# Minibinder substitutions against CcmA

The target is the cell shape determination protein CcmA from a Gammaproteobacteria bacterium.

Target sequence: MIGRGKKTRTARVDTVIGKTTSITGDLNFDGSLHVEGTIVGNVKSSSDENSTLVLDEDGMIEGEIDVANIIINGTVLGNIHSRGHAELMAKARIKGTVYYNLIEMAVGSEVNGNLVHSQEEQLGSVEYLDTGSNSETKS

Starting binder sequence: MELVNLVVTEGEDEDGDPDIQAVNLKFTFDDGSVYDVKAKLDLDDPDEPSDRDYENAPEEVRKIILSPSFRIRPN

The predicted pose of the binder on its target:
Amino acid sequence: MIGRGKKTRTARVDTVIGKTTSITGDLNFDGSLHVEGTIVGNVKSSSDENSTLVLDEDGMIEGEIDVANIIINGTVLGNIHSRGHAELMAKARIKGTVYYNLIEMAVGSEVNGNLVHSQEEQLGSVEYLDTGSNSETKS
Amino acid sequence: MELVNLVVTEGEDEDGDPDIQAVNLKFTFDDGSVYDVKAKLDLDDPDEPSDRDYENAPEEVRKIILSPSFRIRPN
Repeated sequence: MIGRGKKTRTARVDTVIGKTTSITGDLNFDGSLHVEGTIVGNVKSSSDENSTLVLDEDGMIEGEIDVANIIINGTVLGNIHSRGHAELMAKARIKGTVYYNLIEMAVGSEVNGNLVHSQEEQLGSVEYLDTGSNSETKS
Repeated sequence: MELVNLVVTEGEDEDGDPDIQAVNLKFTFDDGSVYDVKAKLDLDDPDEPSDRDYENAPEEVRKIILSPSFRIRPN
């Protein structure tokens, strides 16, 4: 029996999509989402910095991912926006662009697409438009 | 030019033997160019790639491998 009544966030999972499950449509979640099956649609968490997506080696997501923290060991077809920590494990296969703040890539991982650091994303937008964003003035 | 593929593979030591503390990063760009970069694994000690790995790398590669926000770990 696992400890009850604790408010700690050690090693817990809020939602599991098992390997025999297939979802078509967009998914919004908070907390920790573990995916062993297939999702065709966008996966988004609220702006909660603690939200985590874990994609297991048998799992597949086709669509856009917008989740603060990700741990990928399966297949993603689409772009990823990770504002916290992105971890690409050995069996991770991503086809698309990964927009990251902090990224770790394991031996064996592959990104078939681009890697874009969030700071560069901000700098690029200033060069082509009037400076309405004021991102430069906050440095 | 734009990055279209990045693969992290196991590296070799100075004697040509497999070295789990070393990795190769293979960058492929949309113009077909390919750059192989050797790096030491970042075990809580984020270091630059080896002394020769970035000398011939274009800026698009260097901005990734020299960033403290990009790390590699053994599997």

Every structure and every outcome on this page is computed, not measured in a lab.

## R to F at position 52, I to V at position 65

Both substitutions are in the binder, R52 on strand 4 and I65 on the helix, and neither old residue steadily touches the target. The mutant is a better predicted binder than the starting design and becomes the best design so far. F52 and V65 also stay clear of the target. Elsewhere, the side chain of the binder's N75 gains a hydrogen bond to the backbone of the target's V107, while R71 loses its contact with the target's L102. These contacts do not clearly explain the gain.

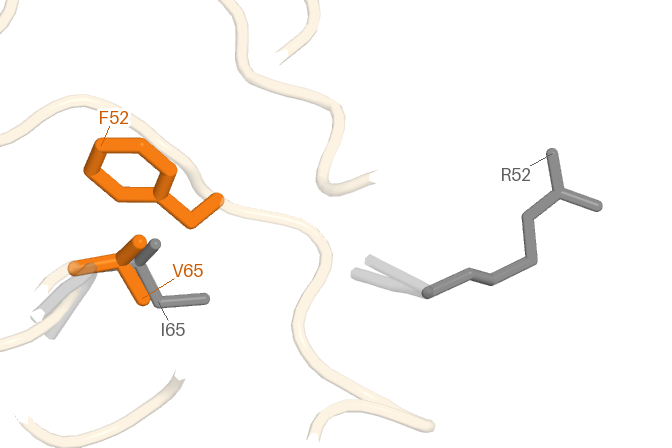
R52F and I65V on the binder, old side chains gray and new ones orange, with no target residue (blue) close enough to be drawn. The close-ups each come from a single predicted structure, whose polar contacts are dashed; some don't hold up in repeat predictions, and the text doesn't count them.

## V to I at position 8, S to P at position 69

V8, on the binder's first strand, rests against the target's M105, A106 and V107 and shares backbone hydrogen bonds with G108 and S109. S69, in a loop, touches the target's L102 and H117, shares a backbone hydrogen bond with I103, and its side chain hydrogen-bonds to H117 and to the backbone of N101. This mutant is a much poorer predicted binder, so it is dropped. I8 loses A106, and P69 keeps only L102 and the backbone bond to I103. Proline's rigid ring may suit position 69 badly, but the two substitutions are not separated here.

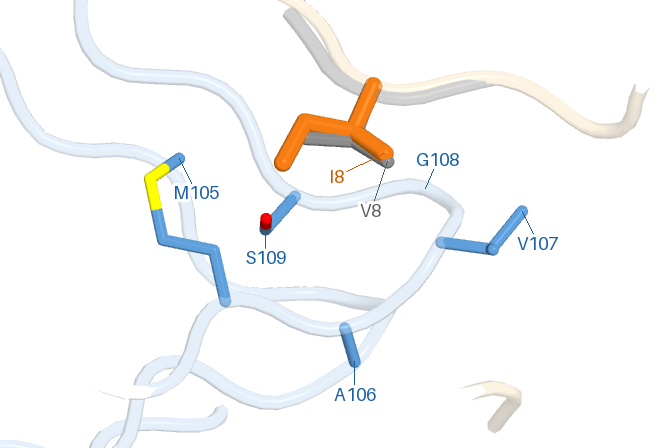
V8I on the binder, beside the target's M105, A106, V107, G108 and S109.

## L to D at position 3, R to I at position 71

The binder's L3 sits against the target's N114 and L115. R71, on the last strand, shares backbone hydrogen bonds with the target's I103 and M105. Predicted binding is greatly reduced, and the best design so far stays in place. D3 now meets only the target's G113, whereas I71 keeps both backbone bonds and adds contacts with L102 and E104. A likely reason is that a charged aspartate is a poor substitute for leucine beside the nonpolar L115, though I71 may share the blame.

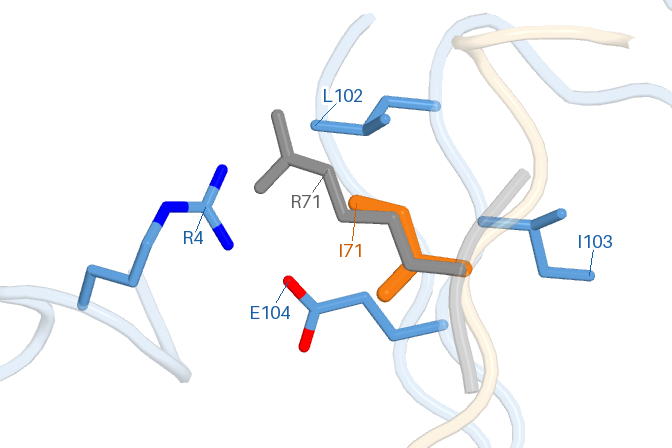
R71I on the binder, near the target's R4, L102, I103 and E104.

## V to I at position 23, I to F at position 72

V23, on the binder's second strand, lies against the target's V107, and I72, on the last strand, only grazes M105. The mutant is a poorer predicted binder and is not carried forward. I23 now makes just a marginal contact with V107, and F72 does no more at M105 than isoleucine did. N75 also loses its hydrogen bond to the backbone of V107. The added bulk may simply be hard to fit, since it earns no new contact at either position.

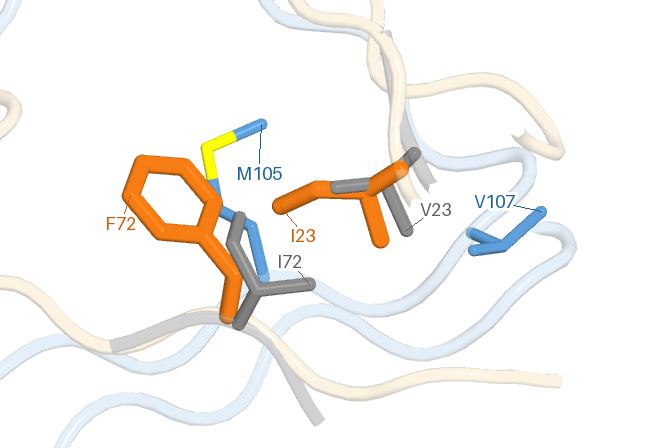
V23I and I72F on the binder, with the target's M105 and V107.

## L to P at position 6, V to A at position 8

L6, on the binder's first strand, covers the target's M105 and shares a backbone hydrogen bond with V111. V8 touches M105, A106 and V107 and has backbone bonds to G108 and S109. Predicted binding is greatly reduced, so neither substitution is kept. The model does not place the mutant reliably, so its new contacts cannot be read. Proline is generally a poor fit in a strand held by backbone hydrogen bonds, which may be the cause, but V8A could contribute.

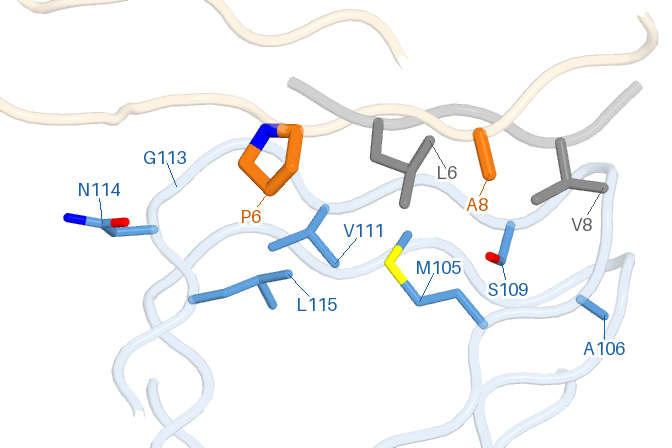
L6P and V8A on the binder, among the target's M105, A106, S109, V111, G113, N114 and L115.

## V to A at position 23, S to A at position 69

V23 rests on the target's V107. S69 contacts the target's L102 and H117, shares a backbone bond with I103, and has side-chain hydrogen bonds to H117 and to the backbone of N101. This pair gives a better predicted binder, which becomes the best design so far. A23 only brushes V107. A69 loses the side-chain hydrogen bonds but keeps L102, H117 and the backbone bond to I103. The hydroxyl at position 69 therefore seems dispensable, perhaps because a small nonpolar side chain suits L102 well enough. How much each substitution contributes is unknown.

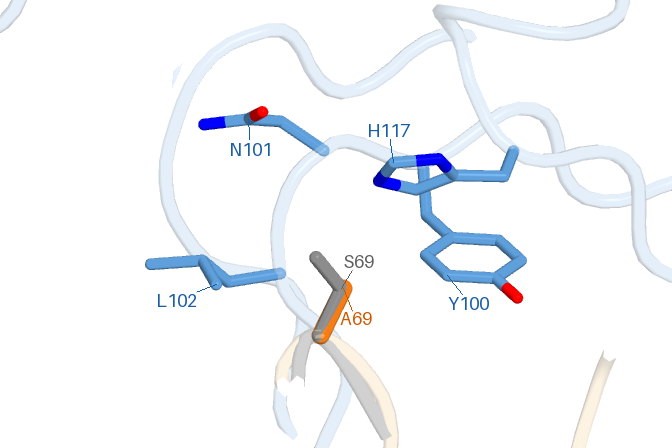
S69A on the binder, facing the target's Y100, N101, L102 and H117.

## E to L at position 10, N to D at position 56

E10, on the binder's first strand, is at the fringe of the target's V107, and N56, in a loop, has no steady contact. Predicted binding is essentially unchanged, and the best design so far remains. L10 now sits firmly against V107, while D56 still reaches nothing. Leucine is the more natural neighbor for a valine, yet the added contact brings no visible benefit in this pairing.

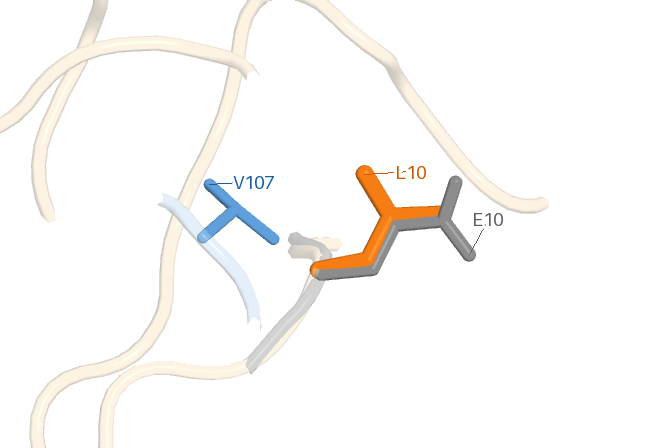
E10L on the binder, next to the target's V107.

## E to L at position 10, L to N at position 25

The same E10 substitution is paired here with one at L25, a strand 2 residue that does not touch the target. The mutant is a much poorer predicted binder and is set aside. L10 again meets the target's V107, and N25 touches nothing, but N5 loses its hydrogen bond to the target's E110 and V8 loses M105. Because E10L is harmless beside N56D, suspicion falls on L25N: a polar asparagine may upset the binder's own nonpolar packing.

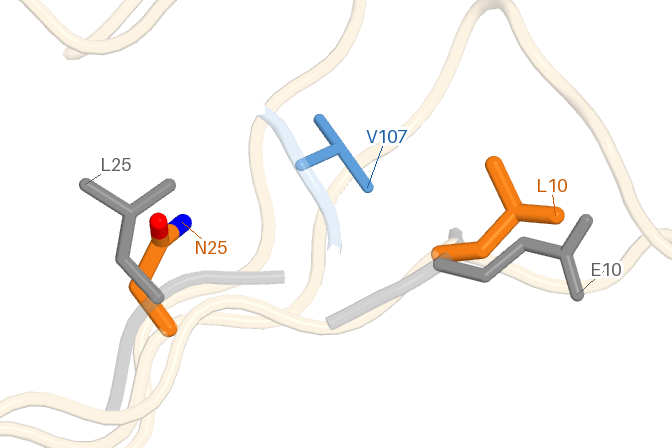
E10L and L25N on the binder, with the target's V107.

## L to M at position 6, R to N at position 73

L6 covers the target's M105 and bonds through its backbone to V111. R73, on the last strand, forms a salt bridge with the target's E87, touches M89, E104 and A106, and shares backbone bonds with M105 and V107. The mutant is a poorer predicted binder, so both residues revert. M6 keeps its old contacts and adds L115. N73 hydrogen-bonds to E104 but loses E87, M89 and the backbone bond to V107. The likely cost is arginine's positive charge, which uncharged asparagine cannot replace.

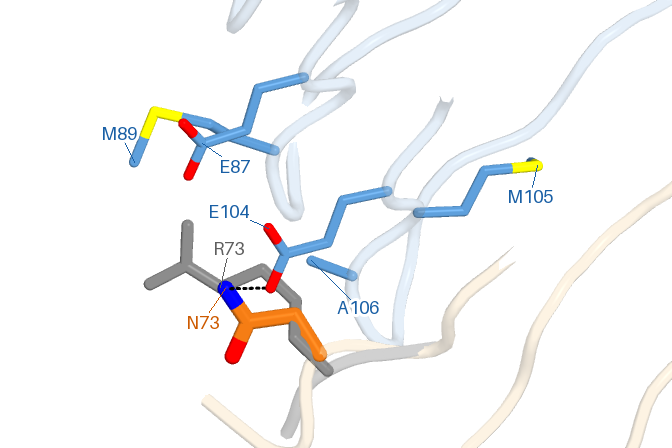
R73N on the binder, near the target's E87, M89, E104, M105 and A106.

## V to S at position 4, I to R at position 72

V4, on the first strand, shares a backbone hydrogen bond with the target's G113, and I72 lies at the edge of M105. Predicted binding drops sharply, and the best design so far stands. S4 keeps the backbone bond, and R72 makes the same marginal contact with M105. A charged side chain beside nonpolar M105 may be unfavorable, though the contacts themselves show little change at either position.

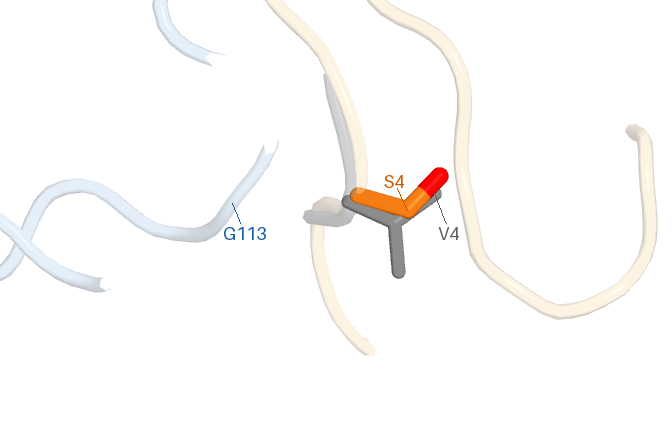
V4S on the binder, beside the target's G113.

## N to S at position 5, K to P at position 63

N5 hydrogen-bonds to the target's E110, and K63, on the helix, forms a salt bridge with E120. Predicted binding is about the same, and the mutant is not adopted. S5 hydrogen-bonds to the target's N112 instead, while P63 touches nothing. Serine is still polar and finds a partner, and the K63 salt bridge seems to count for little, unless the two effects cancel.

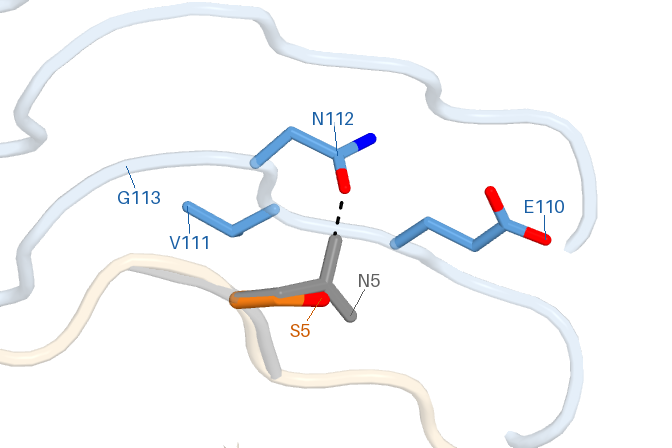
N5S on the binder, with the target's E110, V111, N112 and G113.

## V to I at position 8, A to P at position 69

V8 keeps its contacts with the target's M105, A106 and V107 and its backbone bonds to G108 and S109. A69 touches L102 and H117 and bonds through its backbone to I103. This is a poorer predicted binder, so the substitutions are discarded. I8 preserves every one of V8's contacts, but P69 loses H117. That points toward proline's rigidity at position 69, without proving it.

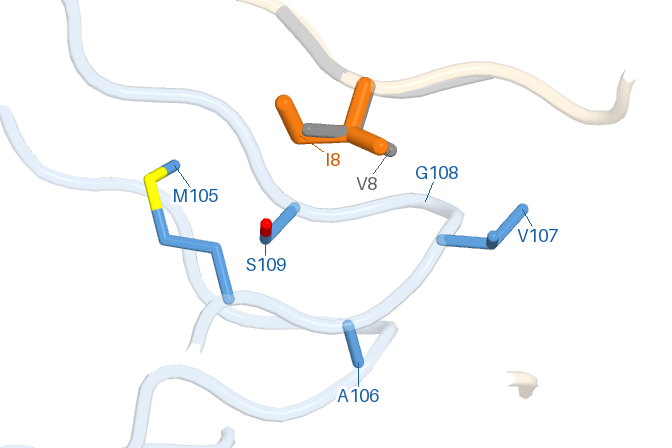
V8I on the binder, against the target's M105, A106, V107, G108 and S109.

## N to H at position 5, I to M at position 64

N5 hydrogen-bonds to the target's E110, and I64, on the helix, only skims Y100. The mutant performs on a par with the best design so far, which is retained. H5 keeps the bond to E110 and also rests against E110 and N112, while M64 reaches L115. Histidine is polar too, which may be why position 5 accepts it.

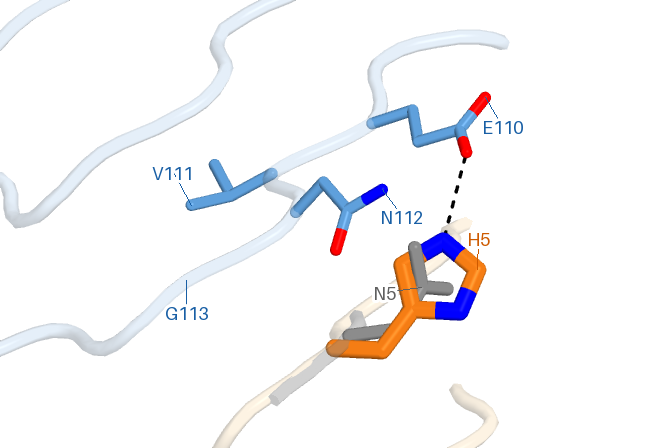
N5H on the binder, near the target's E110, V111, N112 and G113.

## V to T at position 4, T to H at position 9

V4 holds its backbone bond to the target's G113, and T9 lies at the margin of V107 and G108. Predicted binding is unchanged, and neither substitution is carried forward. T4 keeps the backbone bond, and H9 still grazes V107. Position 4 seems to work through its backbone, leaving some freedom in the side chain.

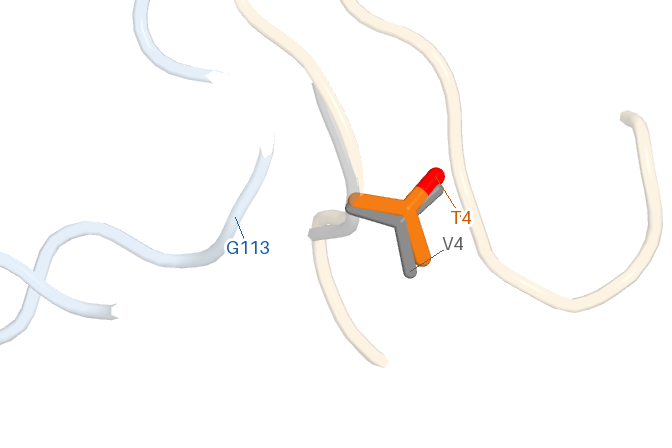
V4T on the binder, at the target's G113.

## L to K at position 6, R to W at position 73

L6 covers the target's M105 and bonds through its backbone to V111. R73 has its salt bridge to E87, contacts with M89, E104 and A106, and backbone bonds to M105 and V107. The mutant is a much poorer predicted binder and is rejected. K6 leaves M105 for L115 and the backbone of G113. W73 hydrogen-bonds to E104 but loses E87, M89 and A106. Charge is probably misplaced beside M105 and missed beside E87.

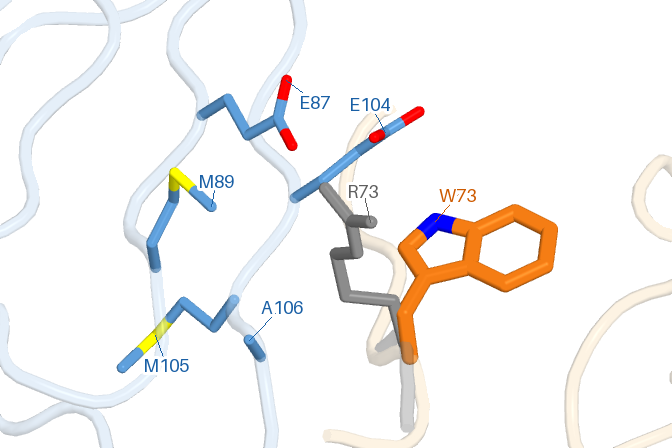
R73W on the binder, among the target's E87, M89, E104, M105 and A106.

## E to L at position 10, S to A at position 50

E10 sits at the fringe of the target's V107, and S50, in a loop, has no steady contact. This mutant is a better predicted binder and is now the best design so far. L10 rests against V107, A50 touches nothing, and R73 gains a salt bridge to the target's E104. A nonpolar leucine suits V107, but E10L brings no gain beside N56D, so it cannot take sole credit.

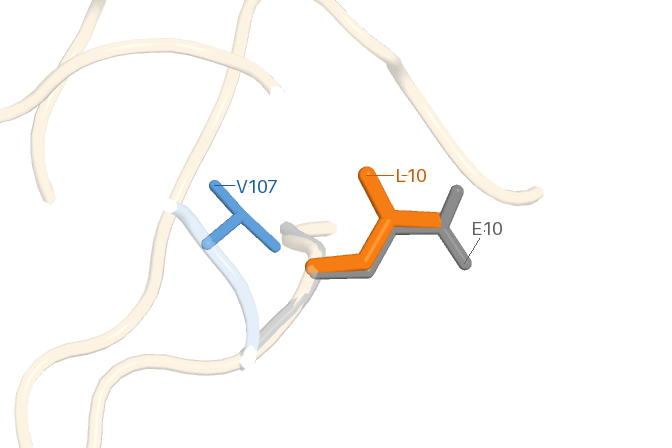
E10L on the binder, with the target's V107.

## P to R at position 68, R to T at position 71

P68, in a loop, lightly touches the target's L102. R71 shares backbone bonds with I103 and M105 and lies along E104. Predicted binding is greatly reduced, and the mutant is abandoned. Its placement is too uncertain for contacts to be read. Losing R71's positive charge near E104 may hurt, but P68R is an equally open suspect.

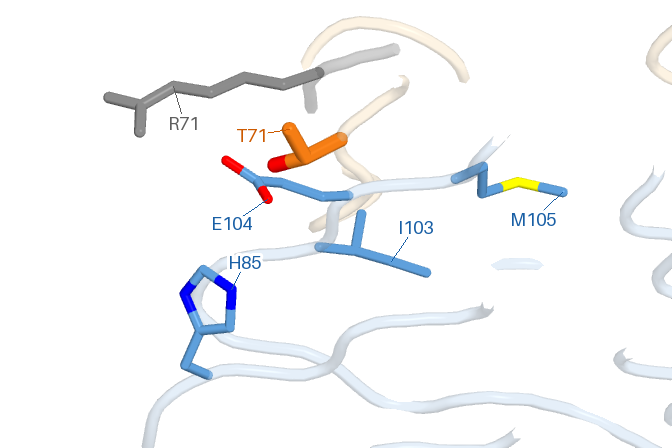
R71T on the binder, near the target's H85, I103, E104 and M105.

## F to L at position 70, P to A at position 74

F70, on the last strand, covers the target's I103 and M105, and P74 skims A106 and V107. The result is a poorer predicted binder, so F70 and P74 stay. L70 still reaches I103 and M105, A74 grazes only V107, and R73 loses its salt bridge to E104. Leucine is smaller than phenylalanine and lacks its aromatic ring, so it may cover this patch less fully.

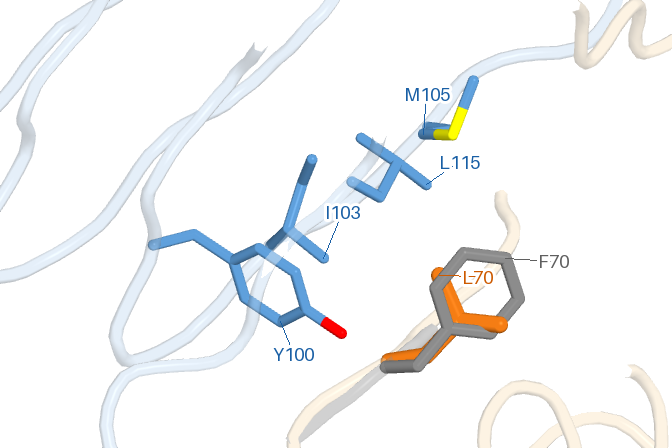
F70L on the binder, facing the target's Y100, I103, M105 and L115.

## V to I at position 7, I to L at position 72

V7, on the first strand, lies against the target's E110, and I72 now rests on M105. Predicted binding is unchanged, and the best design so far is kept. I7 holds the contact with E110, while L72 only brushes M105. Both swaps exchange one nonpolar side chain for another of similar size, which may explain the small effect.

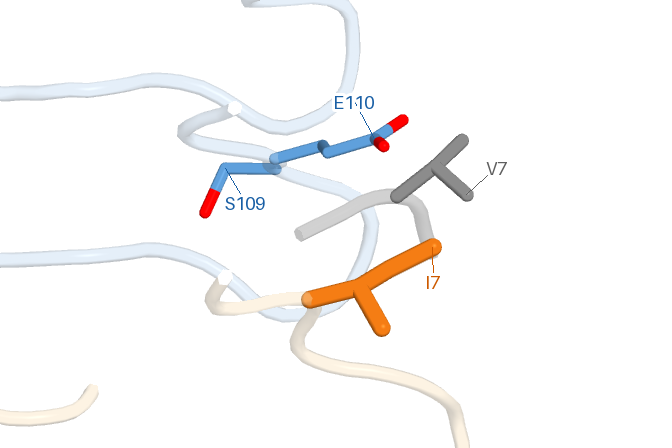
V7I on the binder, beside the target's S109 and E110.

## The final design

The overall best is the mutant that adds E10L and S50A to R52F, I65V, V23A and S69A. It is a much better predicted binder than the starting design, with a confidently modelled interface.

Final binder sequence: MELVNLVVTLGEDEDGDPDIQAANLKFTFDDGSVYDVKAKLDLDDPDEPADFDYENAPEEVRKIVLSPAFRIRPN

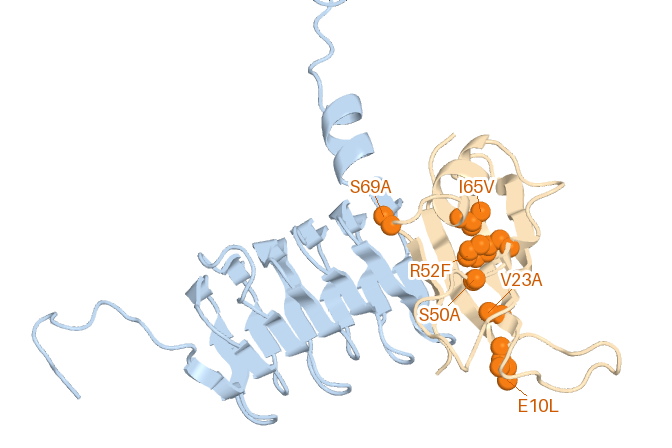
The whole final complex, target pale blue and binder pale orange, with the side chains that differ from the start as orange spheres.

## What this target wants from a binder

The predictions favor two binder strands that pair with the target through backbone hydrogen bonds: positions 4, 6 and 8 along G108 to G113, and positions 69, 71 and 73 along I103 to V107. Prolines at 6 and 69 accompany losses each time they appear, always with a second substitution.

Nonpolar side chains are favored at 3, 6, 8 and 70, facing the target's L115, M105 and their neighbors. Charge at 3 or 6 goes with large predicted losses, as does arginine at 72. Leucine at 10 suits V107, but its benefit depends on what accompanies it. Alanine works at 69, where serine's extra hydrogen bonds seem unnecessary.

Position 73 favors arginine, whose positive charge meets the target's E87 and E104; asparagine and tryptophan both come with poorer predictions. Arginine at 71 also looks worth keeping, though neither replacement was tried alone. Position 5 accepts several polar residues, and position 4 tolerates threonine.

Residues away from the target matter too: L25N is the likely culprit in one large loss, and R52F with I65V improves the prediction without touching the target.